Editing a nanobody against Amoebiasin-1

The target is Amoebiasin-1, from Entamoeba histolytica.

Target sequence: MSLTEDNNNTTITIAKGENKEIILHGNPTTGYSWVVDSCEGLSNTVEYVADQHAPGICGCGGKYHIKITGTQTGEGKIVLVYRRPWAPNANDRTFTLKVNVQ

Starting nanobody, numbered sequentially along the chain: EVQLLESGGGEVQPGGSLRLSCAASGFTLSQYYMSWYRQAPGKQREWVSTIAWNGITFYAESVKGRFTISRDNAKNTLYLQMSSLRAEDTAVYYCAKYGYSTSSPNGRLKTYWGQGTLVTVKP

Structure prediction before any mutation:
Amino acid sequence: MSLTEDNNNTTITIAKGENKEIILHGNPTTGYSWVVDSCEGLSNTVEYVADQHAPGICGCGGKYHIKITGTQTGEGKIVLVYRRPWAPNANDRTFTLKVNVQ
Amino acid sequence: EVQLLESGGGEVQPGGSLRLSCAASGFTLSQYYMSWYRQAPGKQREWVSTIAWNGITFYAESVKGRFTISRDNAKNTLYLQMSSLRAEDTAVYYCAKYGYSTSSPNGRLKTYWGQGTLVTVKP
Repeated sequence: MSLTEDNNNTTITIAKGENKEIILHGNPTTGYSWVVDSCEGLSNTVEYVADQHAPGICGCGGKYHIKITGTQTGEGKIVLVYRRPWAPNANDRTFTLKVNVQ
Repeated sequence: EVQLLESGGGEVQPGGSLRLSCAASGFTLSQYYMSWYRQAPGKQREWVSTIAWNGITFYAESVKGRFTISRDNAKNTLYLQMSSLRAEDTAVYYCAKYGYSTSSPNGRLKTYWGQGTLVTVKP
């Protein structure tokens, strides 16, 4: 089961060693991408889908697949930021998920 | 293995021009954001320019109108055409690739750097 933008600022519970996937929409033609700002009590990987696909007539967005795994029992957290790596901005969008690992 | 190799630096008089090259290997350059940075003696590394995979370009205000980022996809090479050079442009110039590493323990965006090429604008 995958998490989306609707799960921002929520709390989930997983077993130690359980995987969850977060799928966030982004448009890399603007220079913005989802990056991990902090990650506690969890491991993560980010699978980056570049906007190199042959889109239709219009440009289109892409999807960032962030897989998390509970590594330490207790309260975990991941924070993602949507930003241009060369030009961070205090108002960049964020995604925050608290994860209780049991 | 990602490798970035800069060349084309040298000494130039004020108002002069240079073209920097960054030969990339281990990845297809046109699939990533590619940037130039520079570091003057005693200063922090600063961003100069970026080209996105769709060809859209971005420039620091200090270089707009004087520098042009471009690439040659067949040669897998990034360029920085510098003109109207000034003393404040003296720095080591670095090529940078942005991307995620599958081996990164926290999944943070990773920047890959070349070794740099020195540009000196004489007074």

Every structure and every change in binding here is a prediction, not a measurement.

Step 1. We begin with Y33K/L109M, in the binder's CDR1 and CDR3 loops. Our reference, the starting design, has no reliable pose, so the old residues' contacts are unknown. With these edits in place, the binder is predicted to underperform the reference. It cannot be placed reliably either, leaving no contacts to explain the result. We keep the start.

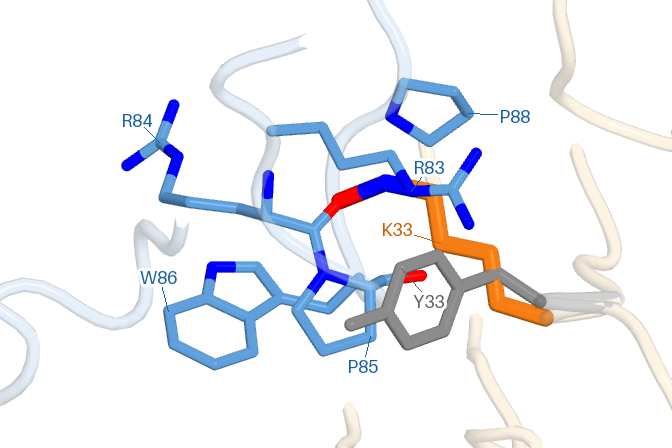
Y33K near target R84, P85 and W86, with the old binder laid onto the new pose, the old side chain gray, the new one orange and target residues blue. These views use one predicted model apiece and draw its polar contacts as dashes; a bond that most other predictions lack is treated as absent in the text.

Step 2. Next comes Q31Y/A52S, in CDR1 and CDR2, again with no known contacts beforehand. After these edits, the binder is expected to bind more loosely. Its position remains uncertain, so we cannot say why, and the reference stays.

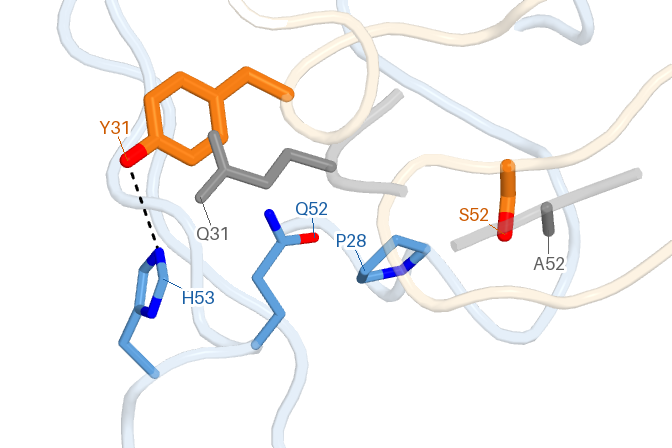
Q31Y/A52S beside target P28, Q52 and H53.

Step 3. Y33F/A52I removes a hydroxyl and enlarges a small side chain, both still without known partners. The pair is worth a look, because it slightly improves predicted binding. A credible pose now emerges: binder F33 rests against target G31, P85 and W86, and binder I52 against target T29 and W86. Nonpolar side chains plausibly suit those proline and tryptophan rings, though neither edit can be credited alone. Both are carried forward.

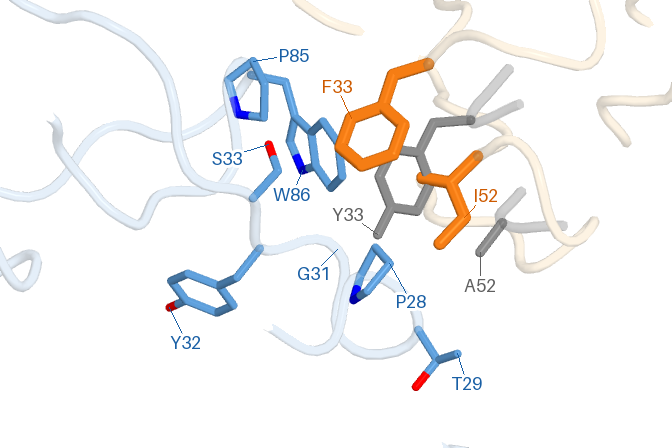
Y33F/A52I with target T29, G31, P85 and W86.

Step 4. Now take L29I/I52F. Binder L29, in CDR1, has no lasting target contact, while I52 touches target T29 and W86. As long as both edits are included, we expect the binder to underperform the reference. The pose becomes uncertain again. Perhaps a rigid ring fits poorly where isoleucine sat, but no contacts confirm that. We keep neither edit.

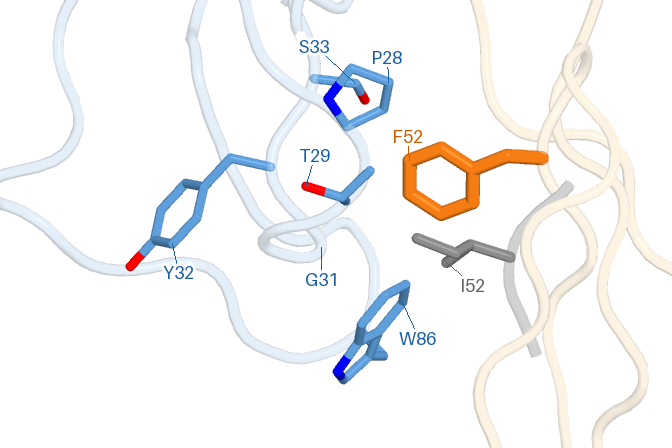
I52F among target P28, T29, G31 and W86.

Step 5. We move to CDR3 with P105N/L109Y. Binder P105 has no consistent partner, and L109 lies against target V35 and P85. If these edits are made, the binder is predicted to bind far better. N105 only grazes target L42, S43 and N44. Y109 keeps leucine's contacts and adds a hydrogen bond between its backbone and that of target V36. The ring may help seat the loop, although the two edits are not separated here. This becomes the reference.

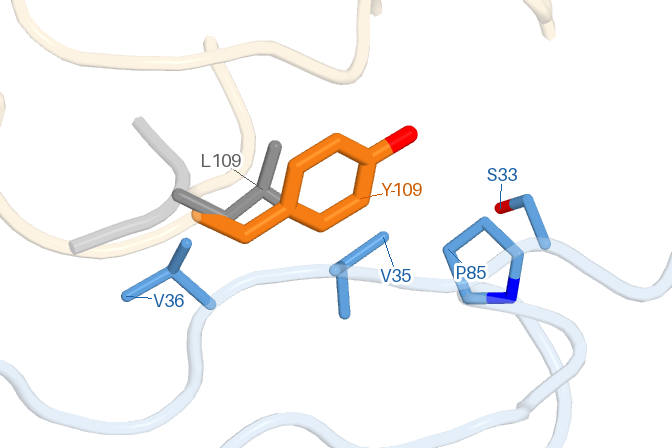
L109Y alongside target V35, V36 and P85.

Step 6. Consider L29I/G107N/Y109L. Binder L29 still lacks a partner, G107 in CDR3 brushes target V36 and N44, and Y109 meets target V35, V36 and P85. With all three in place, the modelled binder trails the reference. N107 gains hydrogen bonds with target N44, while L109 loses target P85. Leucine keeps the backbone bond to target V36, so that bond does not require tyrosine. Losing the ring may be the cost, but other contacts shift too. The reference stands.

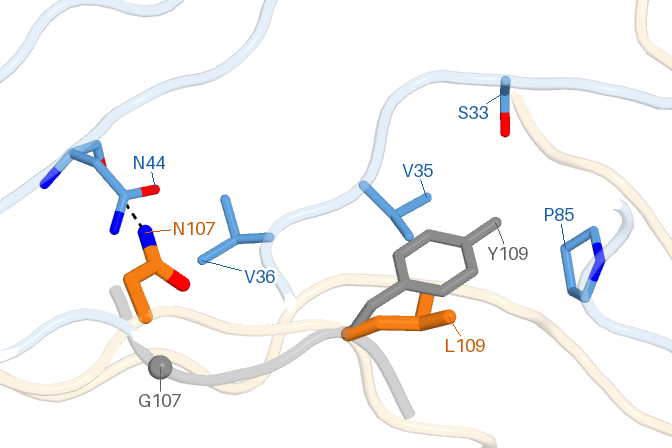
G107N/Y109L with target V35, V36, N44 and P85.

Step 7. L29I/N105P/G107N repeats two of those edits, leaves Y109 alone and restores proline where binder N105 skims target L42, S43 and N44. After these edits, the binder is expected to bind tighter. P105 now leans on target T71, and N107 hydrogen-bonds through its backbone to target N44. I29 finds no steady partner, and binder I52 loses target W86. Proline may stiffen the loop while N107 secures it, though the credit is shared. We carry all three forward.

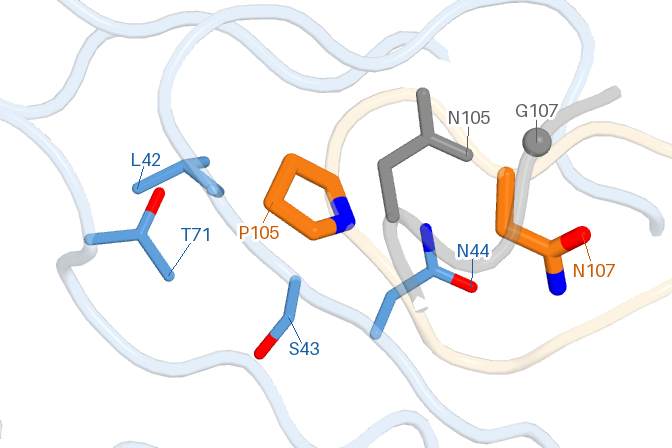
N105P/G107N near target L42, S43, N44 and T71.

Step 8. In F58Y/P105F, binder F58 in CDR2 starts against target T30, G31, R84 and W86, and P105 against target T71. This pair deserves a look, because it severely impairs predicted binding. No dependable pose remains to explain why. The added hydroxyl might be hard to accommodate, or the loop might need proline's constraint. Both edits are dropped.

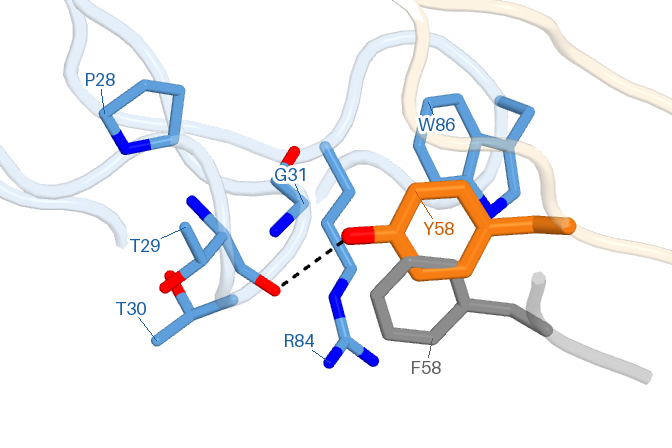
F58Y beside target T30, G31, R84 and W86.

Step 9. F33Y/Y98E/Y109L changes three binder rings that all touch target P85, with Y98 coming from CDR3. As long as these edits are included, predicted binding falls far below the reference. The pose shifts. Y33 adds hydrogen bonds to target S33 and the G31 backbone, and E98 still reaches target P85, but L109 loses that proline and the bond to target V36. Aromatic faces pair well with proline, and the new bonds probably cannot make up for two missing rings. We keep the reference.

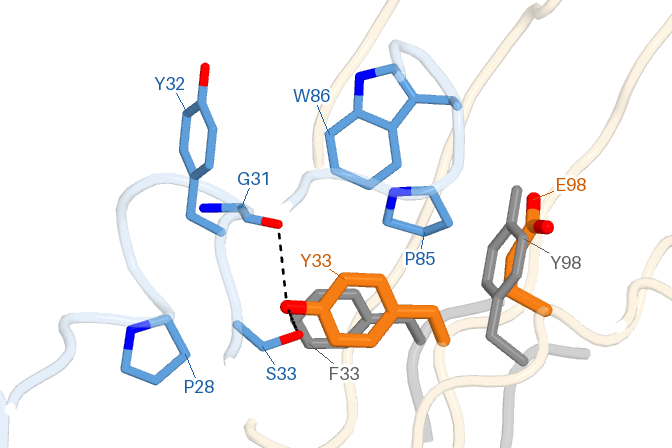
F33Y/Y98E with target G31, S33, P85 and W86.

Step 10. W53L/F58Q replaces two CDR2 rings. Binder W53 lies against target P28 and Y48, while F58 spans target T30, G31, R84 and W86. If both edits are made, the binder is predicted to bind far worse. It can no longer be placed with confidence, so lost aromatic surface is only a plausible explanation. Neither edit stays.

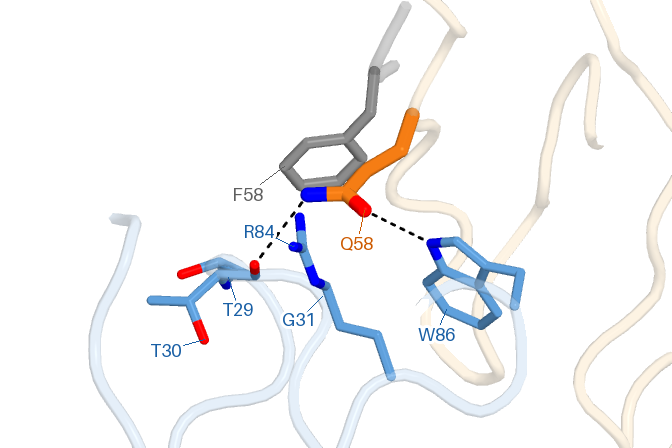
F58Q near target T30, G31, R84 and W86.

Step 11. Back in CDR3, we have Y98I/N106M. Binder Y98 touches target P85, and N106 touches target C39 while pairing backbones with target L42. With these edits in place, computed binding is far weaker than the reference's. I98 still meets the proline, but M106 trades both partners for target E40. Binder Y100 also leaves target V36 and V46 for other contacts, suggesting that the loop sits differently. The reference is unchanged.

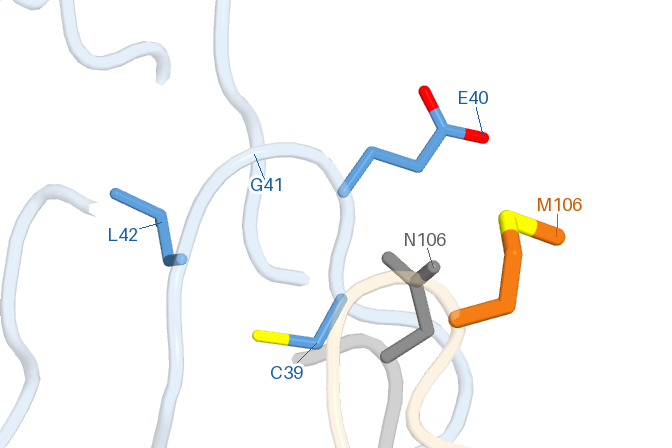
N106M beside target C39, E40, G41 and L42.

Step 12. Y98L/P105F alters the binder residues touching target P85 and T71, respectively. After these edits, the binder is expected to bind far more loosely. L98 moves to target W86, and F105 stays on target T71. Meanwhile binder W53, I56 and F58 lose target Y48, T29 and T30, respectively. The CDR3 edits seem to disturb CDR2's fit as well, and we drop both.

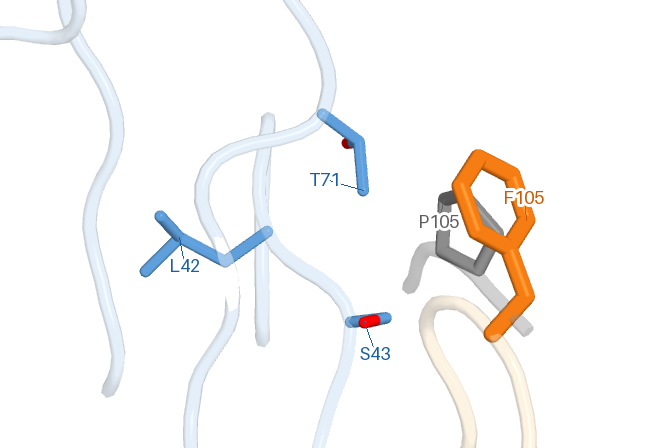
P105F with target L42, S43 and T71.

Step 13. For W53V/I56T/Y109F, recall that binder W53 meets target P28 and Y48, and Y109 meets target V35, V36 and P85. Binder I56, in CDR2, touches target T29. The trio is worth examining, because it impairs predicted binding. F109 preserves tyrosine's contacts, backbone bond included, whereas V53 and T56 find no lasting partners. That points to the smaller CDR2 side chains, without proving the hydroxyl dispensable. We keep the reference.

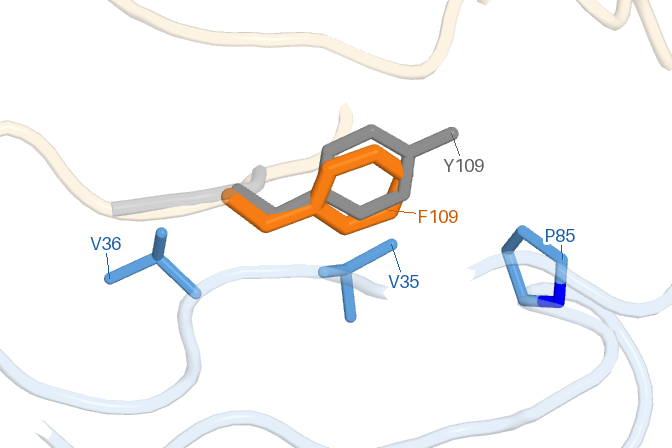
Y109F alongside target V35, V36 and P85.

Step 14. F33Y/I52A/Y109L restores three starting residues. Binder F33 touches target G31, P85 and W86, I52 touches target T29, and Y109 holds target V35, V36 and P85. As long as these edits are included, we expect the binder to fall far short of the reference. Y33 hydrogen-bonds to the target backbone at P28, G31 and Y32, but A52 only brushes target P28, and L109 loses the bond to target V36. Again, new hydrogen bonds apparently fail to offset a poorer fit. These edits are dropped.

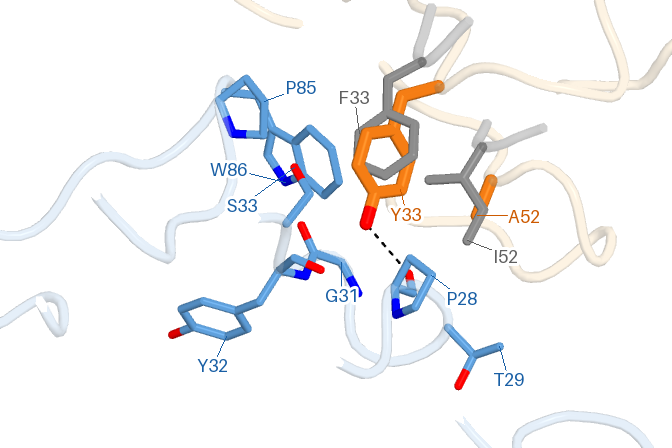
F33Y/I52A among target P28, T29, G31, Y32, P85 and W86.

Step 15. F58H/S103N changes the binder ring facing target T30, G31, R84 and W86, and a CDR3 serine grazing target S43, N44 and T45. If these edits are made, the binder is predicted to bind far worse. H58 retains only target W86, and N103 has no stable contact. The smaller, more polar ring probably covers this patch poorly, though S103N may contribute. The reference stays.

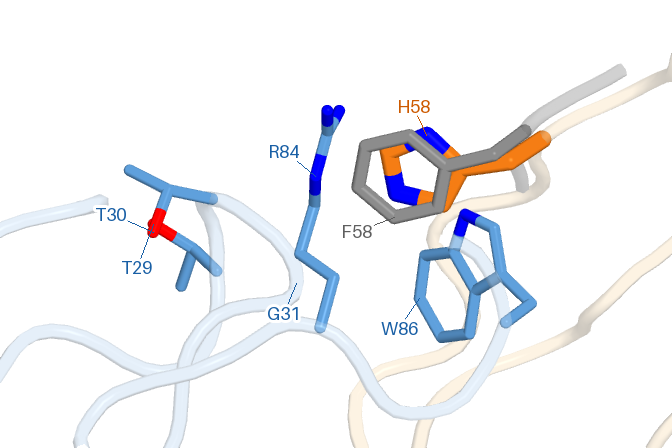
F58H with target T30, G31, R84 and W86.

The best design is therefore the one from step 7, carrying L29I/Y33F/A52I/G107N/L109Y. It is predicted to bind far better than the start, with moderate confidence in the modelled interface.

Final sequence: EVQLLESGGGEVQPGGSLRLSCAASGFTISQYFMSWYRQAPGKQREWVSTIIWNGITFYAESVKGRFTISRDNAKNTLYLQMSSLRAEDTAVYYCAKYGYSTSSPNNRYKTYWGQGTLVTVKP

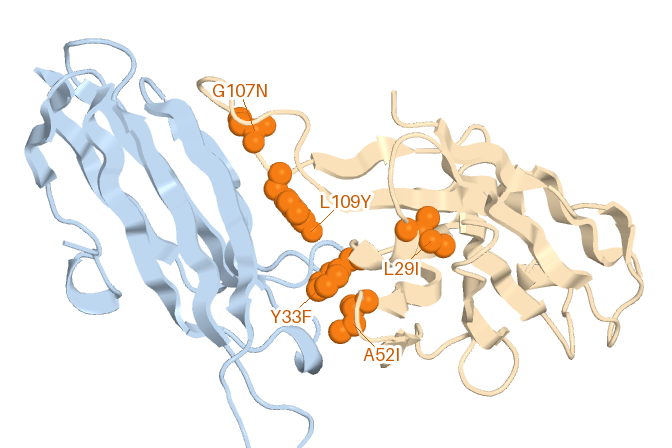
The final complex, with the target pale blue, the binder pale orange and side chains that differ from the start as orange spheres.

So what does this target want? The predictions favor aromatic cover around target P85 and W86, supplied by binder F33, F58, Y98, Y109 and framework W47. They favor substantial nonpolar side chains in CDR2, with I52 and I56 on target T29, and W53 on target P28 and Y48. In CDR3, they favor hydrogen bonds involving the backbone, from binder Y100 and Y109 to target V36, N106 to target L42, and N107 to target N44, with P105 resting on target T71.

Because the edits came in groups, the warnings are inferences. The predictions disfavor designs that remove the rings at binder positions 53 or 98, return 109 to leucine, make 33 or 58 more polar, or place phenylalanine at 52 or 105 or methionine at 106. Above all, they favor keeping the nonpolar fit over trading it for extra hydrogen bonds.